Scientist: The target is an HDIG domain-containing protein, and the site is a patch of its helices and adjoining loops. The starting design is a 93-residue minibinder.

Target sequence: MKEKLKKAFGELLAEMKDKALAEKVVEVWADCAKEGGWKSYTELTKIPFTLLTPTDGVNLIEHTVAVTKGALGIAKAMISTYKKVPFEINLDWVIAGGLLHDVGKLMEIEKVDGAYRKSYAGKCARHPISGAIAAAKHGLPLEIQNIIICHAKEGEGRPQRIEGVFIHQADFATFNPAVMKEKGQLII

Starting binder: GSSAVASESKYARLILQQFQSINRQNRDEVMQELRQEYRDVKKKGGGGDGSEEKLERIEEQMRRVVRNSRSLLRTYQEHVEKQLRKADKDDDV

Folding the sequences together gives this model.
């Protein structure tokens, strides 16, 4: 489990300066996979990244990596382009927060009789809540816990970390096209 | 008091308040869905043919949602408080 997660996230984890934090990201994923009853990495690659719209085979791991790369790209673009960046941006927290933003979905989504559905635990605790608890259990910085808590709609209008702002935008930028496609709203 | 410890305490309180607010919002949304399900079963089940059992199940789900919400908040608070105690000890070294 952990070795395959390290490989799947390896490009992004290798960019992190804080290697202890990078290891904790993998530990949180592995712990949540165990808690959610996922027995192998192969099972993780089959979880749809959302139940809200058809995903055409895009899985939770791919979504996680794409959102993180998107958020990191936004952060790097500001750093490399602005004469003076008006924000203090922590790239390690962009990566860690991005890789962890949806980790609570490992408890929120279950597979029953070959189909994926929202679990009872997921009905009681949306993934920002369960993901933040998992991060807190492993002692991740409070800032990363804030990113996870606030990354979805629930965080809009609340005080939050700048890294979480990038992750939220990247998350919706990758999600909204799937919704628009289902509704026939993407112009070909 | 340490200024670093005081700053972490303020930030931790903000994070706990945001967690509590979001956790409450999640609870209220689930409760609204269960209340609607309850009303739908009651409206259609005017004959009592298993609808009483469905209503009792929904009521138990509502109680579980409240208990789960309280448990989630307590669990999160305990972890954050543990982090603050650990950070305070490290400052003493």
């Amino acid at each position: 489990m952990k070795e395959k997660l390290k490989k799947a996230f390896g490009e992004l984890l290798a960019e992190m300066k804080d290697k202890a934090l990078a290891e904790k990201v993998v530990e949180v994923w592995a712990d949540c996979a165990k808690e959610g009853g996922w027995k192998s990495y192969t099972e993780l690659t089959k979880i749809p990244f959302t139940l809200l719209t058809p995903t055409d085979g895009v899985n939770l791991i791919e979504h996680t990596v794409a959102v993180t790369k998107g958020a990191l790209g936004i952060a790097k673009a500001m750093i490399s382009t602005y004469k003076k960046v008006p924000f203090e941006i922590n790239l390690d927290w962009v990566i860690a927060g991005g890789l962890l933003h949806d980790v609570g979905k490992l408890m929120e989504i279950e597979k029953v009789d070959g189909a994926y559905r929202k679990s009872y635990a997921g009905k009681c605790a949306r993934h920002p809540i369960s993901g933040a608890i998992a991060a807190a259990k492993h002692g991740l910085p409070l800032e990363i816990q804030n990113i996870i808590i606030c990354h979805a709609k629930e965080g809009e209008g609340r005080p939050q970390r700048i890294e979480g702002v990038f992750i939220h935008q990247a998350d919706f930028a990758t999600f909204n096209p799937a919704v628009m496609k289902e509704k026939g709203q993407l112009i070909i | 008091g340490s200024s670093a410890v005081a700053s972490e305490s303020k930030y931790a309180r903000l994070i706990l308040q945001q967690f509590q607010s979001i956790n409450r919002q999640n609870r209220d949304e689930v409760m609204q869905e269960l209340r609607q399900e309850y009303r739908d079963v009651k409206k259609k089940g005017g004959g009592g043919d298993g609808s009483e059992e469905k209503l009792e199940r929904i009521e138990e789900q509502m109680r579980r949602v409240v208990r789960n919400s309280r448990s989630l908040l307590r669990t999160y608070q305990e972890h954050v408080e543990k982090q603050l105690r650990k950070a305070d000890k490290d400052d003493d070294v």

How do they meet?

Colleague: Two binder helices cover a hydrophobic surface formed by target I129, A132, I133, A136 and I149, bordered by polar groups such as Q145, N146 and R158. Every target residue we discuss is numbered 120 or higher; lower numbers belong to the binder. All structures and binding outcomes here are computed, with no affinity measurements behind them.

Scientist: What happens in the first trial, with Y11->N, Q25->E and Y76->E?

Colleague: Predicted binding is reduced, so the start remains the current lead. N11 gives up the tyrosine's contacts with target L142 and E143. Y76 lies against A132, I133, A136 and I149 and hydrogen-bonds to Q145, whereas E76 only grazes that area. A new salt bridge from E25 to R158 apparently cannot make up for these losses.

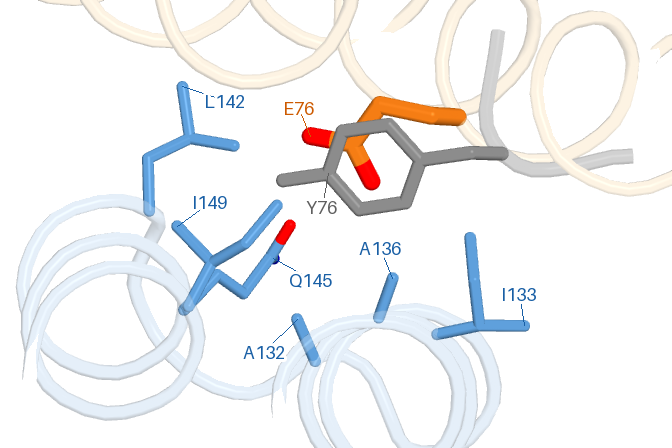
Y76->E near target A132, I133, A136, L142, Q145 and I149, with the old side chain gray, the new one orange and target residues blue. These views use one predicted model apiece and draw its polar contacts as dashes; the text follows the consensus of the predictions, so the two can differ.

Scientist: And Y76->M with Q83->R?

Colleague: The pair is predicted to weaken binding greatly. Methionine is hydrophobic, but keeps only A136 and Q145 of the ring's partners. R83 rests against L142, losing the glutamine's hydrogen bonds to Q145 and the L140 backbone. Either edit could be responsible.

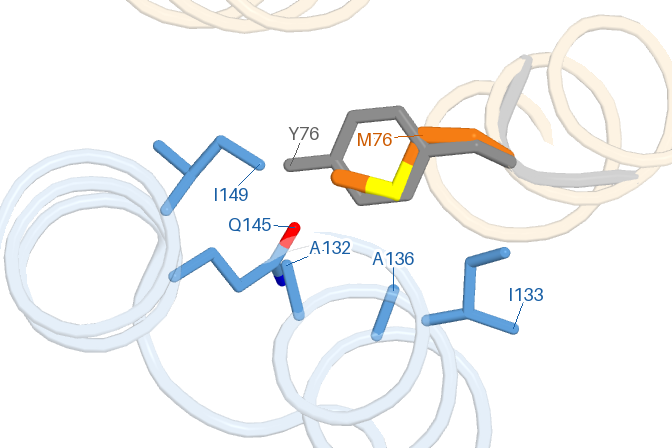
Y76->M beside target A132, I133, A136, Q145 and I149.

Scientist: What about I22->E, V65->I and Y76->F?

Colleague: This variant is predicted to bind far more weakly, and it cannot be placed reliably on the target. In the current lead, I22 touches I129, I149, E154 and R158, so glutamate might be unwelcome beside hydrophobic and acidic neighbours. F76 also lacks the hydroxyl for bonding to Q145, while position 65 is peripheral.

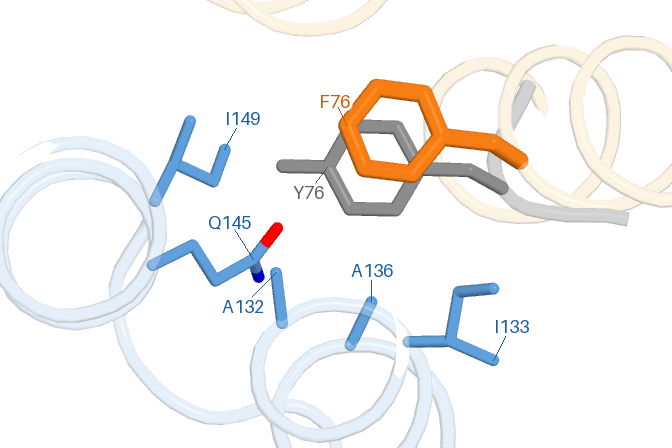
Y76->F laid onto the earlier design's pose, with target A132, I133, A136, Q145 and I149.

Scientist: How do Q18->M and Y76->I fare?

Colleague: Predicted binding falls sharply. M18 touches P159 but cannot reproduce the glutamine's hydrogen bonds to N146 and the P159 backbone. The shorter, branched I76 reaches only I133 and A136. Both helices thus lose polar links, which may explain the drop.

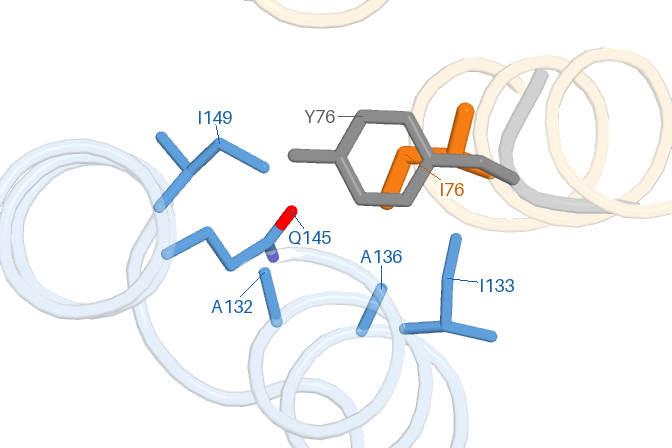
Y76->I among target A132, I133, A136, Q145 and I149.

Scientist: What comes of Y11->L, V30->T and H79->Y?

Colleague: Together they are predicted to strengthen binding, and this becomes the current lead. L11 preserves the contacts with L142 and E143. Where valine hardly reaches K123, T30 sits against it and offers a hydroxyl to its backbone. Y79 keeps the histidine's contacts with A136 and K137 and extends to I133. Either addition could help, but the trial does not separate the edits.

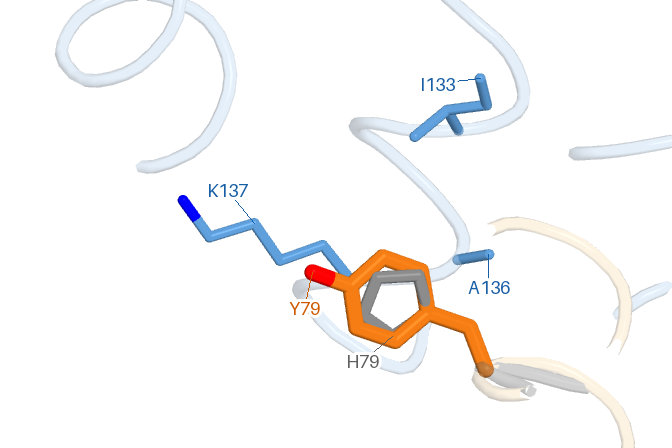
H79->Y beside target I133, A136 and K137.

Scientist: On that background, what do I15->M, I22->K and Y76->K do?

Colleague: They are predicted to weaken binding severely, leaving no trustworthy bound arrangement. I15 normally meets L142 and N146, while I22 and Y76 cover the hydrophobic patch. Burying lysine charges there is probably costly, because they must shed water.

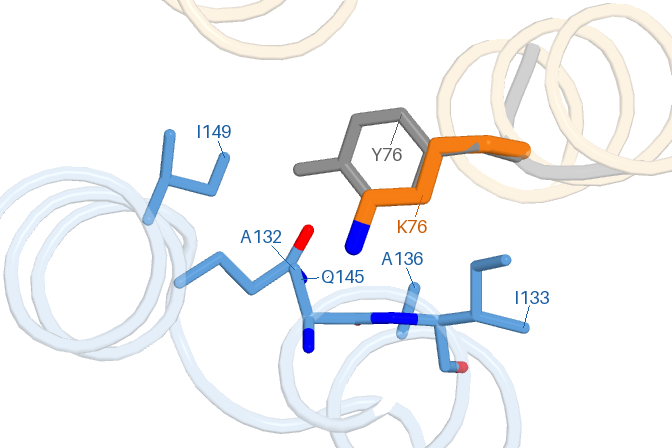
Y76->K superimposed on the earlier design's pose, with target A132, I133, A136, Q145 and I149.

Scientist: And A12->V, L14->F and Y76->F?

Colleague: Predicted binding is greatly reduced. V12, like alanine, only brushes L142, and F14 makes fuller contact with P159. F76 retains the hydrophobic partners of tyrosine but loses Q145 and its hydrogen bond. That suggests the hydroxyl matters, although the other edits could contribute: binder E8 also loses L142, and L11 loses E143.

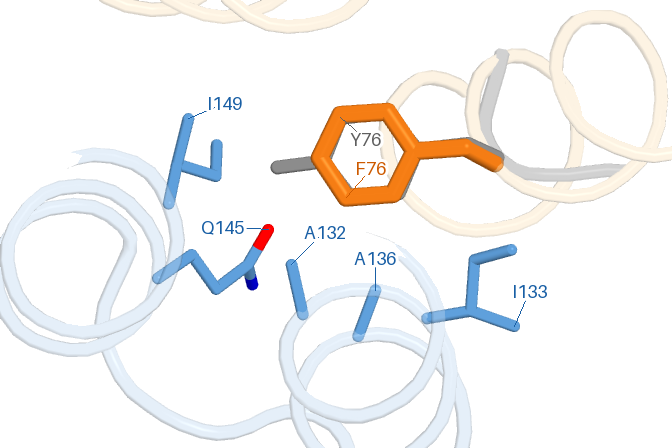
Y76->F facing target A132, I133, A136, Q145 and I149.

Scientist: What is the effect of Q61->W with N68->I?

Colleague: Predicted binding is essentially unchanged, so neither is carried forward. W61 loses the glutamine's contact with Y120, while I68 touches C124 as asparagine does. This edge of the interface seems fairly tolerant.

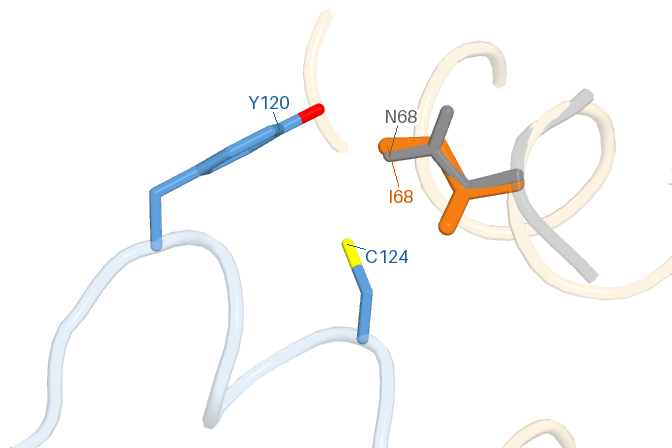
N68->I near target Y120 and C124.

Scientist: How about A12->I, I22->L and R64->P?

Colleague: The variant is predicted to bind about as tightly, and the current lead stays. I12 reaches L142, while P64 largely lets go of Y120. L22 keeps I129 and E154, trading I149 and R158 for P128. A similarly sized hydrophobic residue appears acceptable at 22, though gains and losses may cancel.

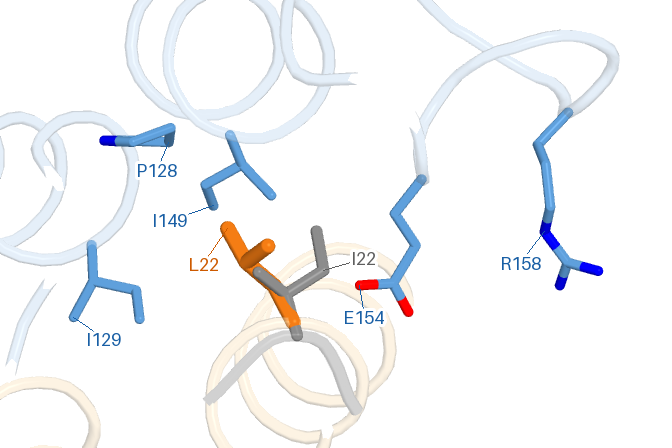
I22->L with target P128, I129, I149, E154 and R158.

Scientist: What follows from L14->F, I22->Q and Y76->E?

Colleague: Much weaker binding is predicted, with no dependable placement from which to read contacts. Position 14 lies at the margin near P159. The likelier trouble is putting an amide and a charge where I22 and Y76 cover nonpolar surface.

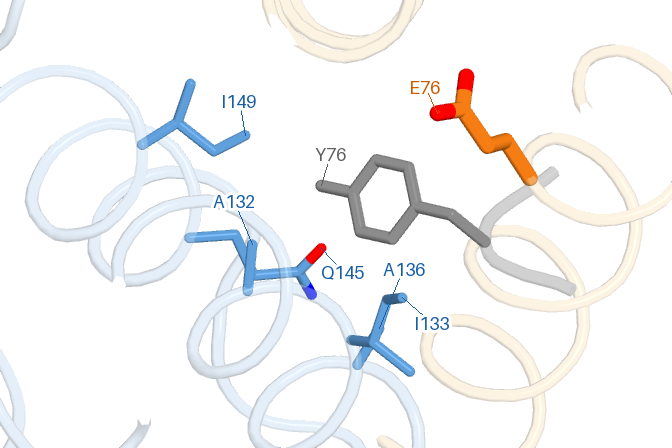
Y76->E overlaid on the earlier design's pose, with target A132, I133, A136, Q145 and I149.

Scientist: And I22->D, Y76->H and Q83->A?

Colleague: These are predicted to weaken binding substantially. D22 forms a salt bridge with R158 but loses I149 and E154. H76 retains only I133, and A83 has no side-chain group to bond with L140 or Q145. The new charge pair seems a poor exchange for all this.

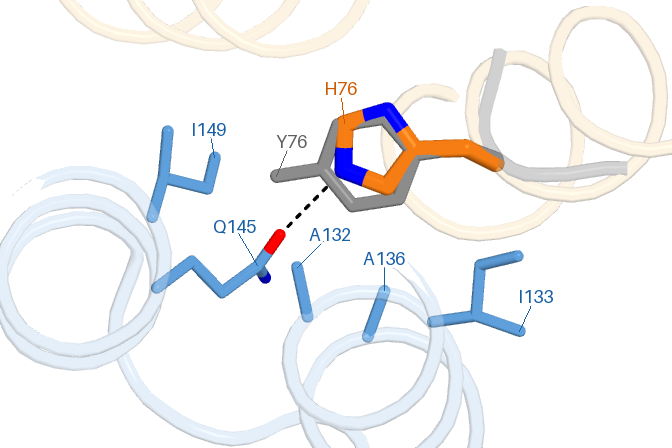
Y76->H beside target A132, I133, A136, Q145 and I149.

Scientist: What if I22->D comes with E8->W?

Colleague: Predicted binding is again far weaker, and the complex is too uncertain to describe. E8 normally touches L142, and tryptophan may fit poorly there. Still, I suspect the aspartate, which replaces hydrophobic cover for I129 and I149 with a negative charge near E154.

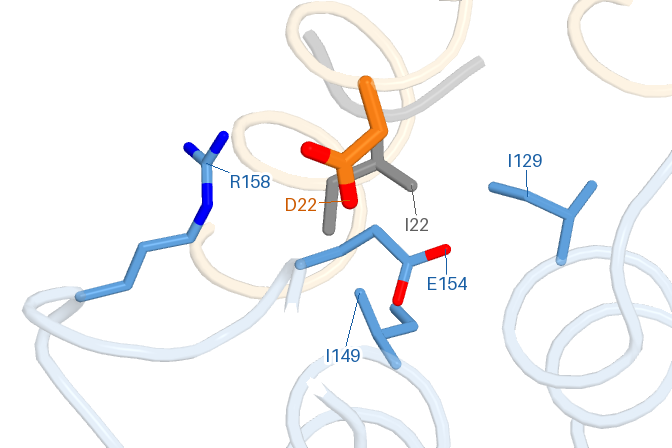
I22->D laid onto the earlier design's pose, with target I129, I149, E154 and R158.

Scientist: Where do E8->M and F19->Y leave things?

Colleague: Predicted binding stays about level, and neither edit is kept. M8 still touches L142, and Y19 covers I129, A132, I133 and I149 just as phenylalanine does. The shared ring probably does the work, with no evident benefit from the hydroxyl.

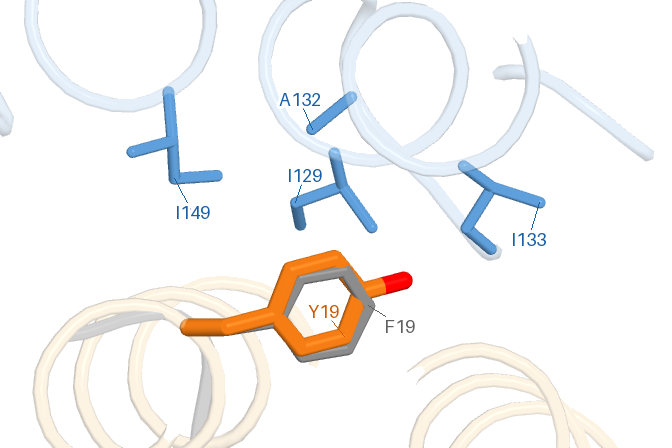
F19->Y against target I129, A132, I133 and I149.

Scientist: What about A12->G, Q18->K and V80->A?

Colleague: That design is predicted to bind much more weakly. K18 keeps a hydrogen bond to the P159 backbone and reaches C150, but loses the bond to N146 and brings positive charge close to R158. Repulsion is a plausible cause. Positions 12 and 80 have little target contact to lose, though glycine could destabilize the first helix.

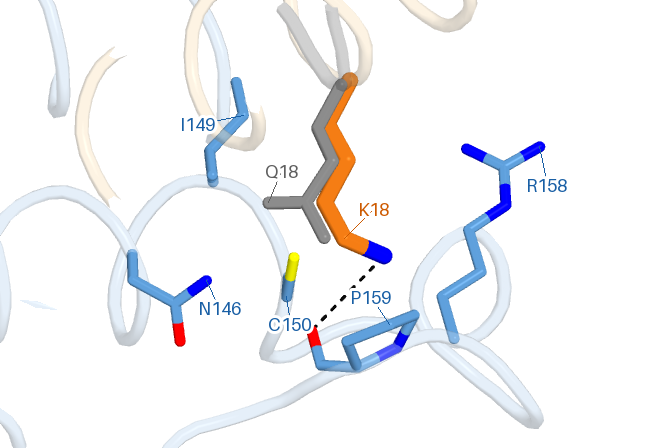
Q18->K near target N146, I149, C150, R158 and P159.

Scientist: And L14->T with I22->W?

Colleague: A large reduction in binding is predicted. Position 14 still only skims P159. W22 exchanges I149 and R158 for P128, but leucine does the same in a tolerated variant, so the contacts alone do not explain this. Tryptophan's bulk may be awkward, or threonine may suit the helix less well.

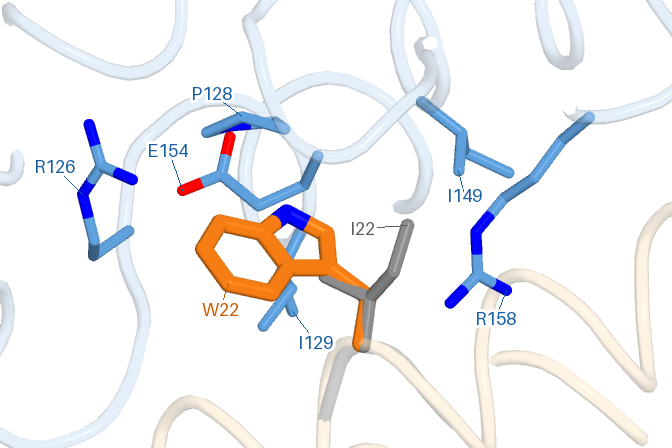
I22->W amid target R126, P128, I129, I149, E154 and R158.

Scientist: What do R57->F and L72->N give?

Colleague: Predicted binding is improved, and both pass into the current lead. L72 rests on A125 and I133; N72 keeps I133, reaches I129 and hydrogen-bonds to the C124 backbone. Binder N26 also gains bonds to the backbone of K123, C124 and R126. Position 57 has no persistent target contact before or after, so this polar network is the likelier explanation, although neither edit is tested alone.

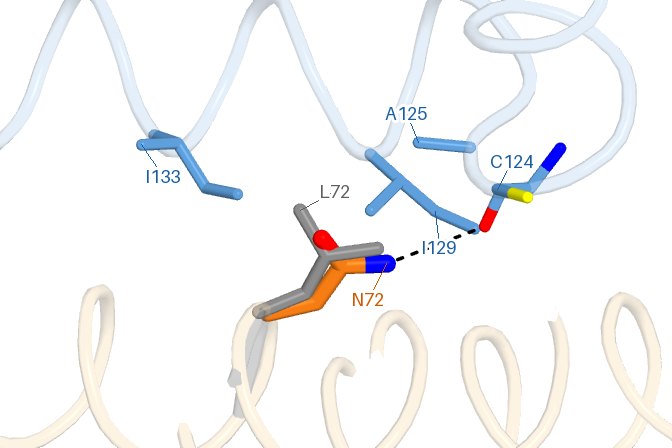
L72->N beside target C124, A125, I129 and I133.

Scientist: From there, how do I22->V and N26->I fare?

Colleague: They are predicted to weaken binding. V22 keeps all the isoleucine's partners. I26 lies against R126 and I129, but its hydrocarbon side chain cannot make the asparagine's hydrogen bonds to the target backbone. That loss probably matters more than the smaller residue at 22.

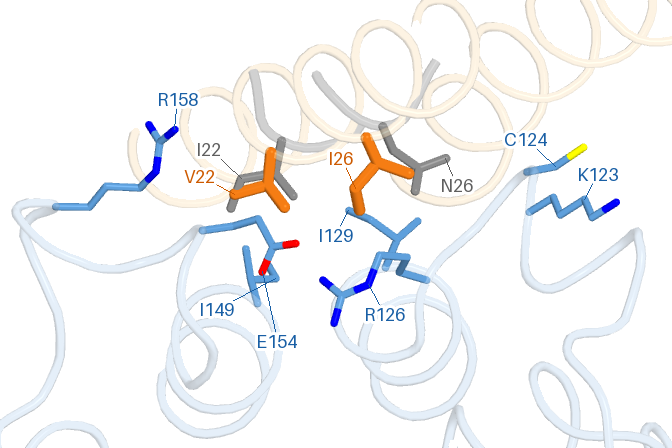
I22->V and N26->I with target K123, C124, R126, I129, I149, E154 and R158.

Scientist: And V65->A, N72->H and Q83->R?

Colleague: Predicted binding is reduced. A65 loses the valine's close contact and backbone hydrogen bond with Y120. H72 touches C124, A125 and I133 without bonding to the backbone, and N26's bonds disappear too. R83 bonds to the G139 and L140 backbone but loses Q145. The cost may be spread over several positions.

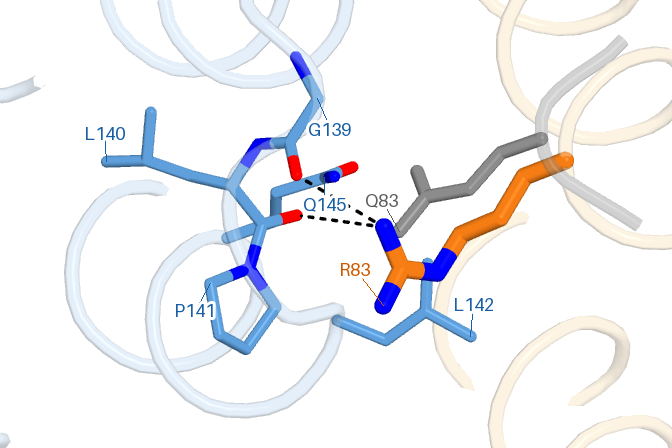
Q83->R near target G139, L140, P141, L142 and Q145.

Scientist: Which design is best overall?

Colleague: The one carrying Y11->L, V30->T, R57->F, L72->N and H79->Y. It is predicted to bind more tightly than the start, with a confidently modelled interface.

Final binder: GSSAVASESKLARLILQQFQSINRQNRDETMQELRQEYRDVKKKGGGGDGSEEKLEFIEEQMRRVVRNSRSNLRTYQEYVEKQLRKADKDDDV

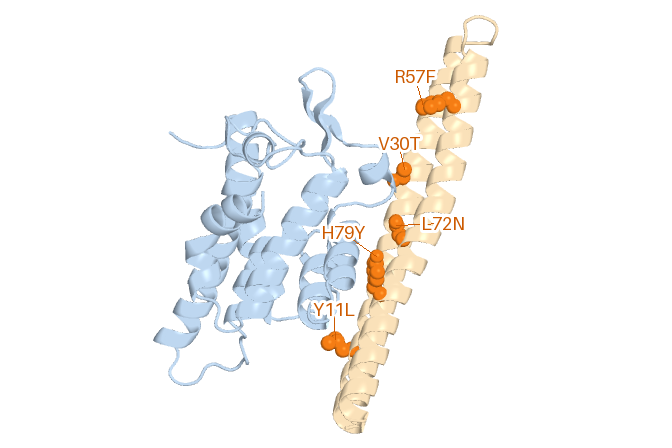
The whole final complex, with the target pale blue, the binder pale orange and side chains that differ from the start as orange spheres.

Scientist: So what does this target want from a binder?

Colleague: The predictions favor a hydrophobic centre surrounded by neutral hydrogen-bonding groups, though the edits come in combinations and each position's role is inferred. In the centre, that means an aromatic ring at binder position 19, a medium aliphatic residue such as isoleucine or leucine at 22, and tyrosine at 76, which both covers nonpolar surface and bonds to target Q145.

Around it, they favor glutamine at 18 and 83, and asparagine at 26 and 72 to engage the target backbone near C124. L11, T30 and Y79 are favored as a set, while positions 8, 61, 64 and 68 appear more forgiving. The predictions argue against replacing Y76, putting a charged, polar or very bulky residue at 22, bringing lysine close to target R158, or giving up central packing for a salt bridge.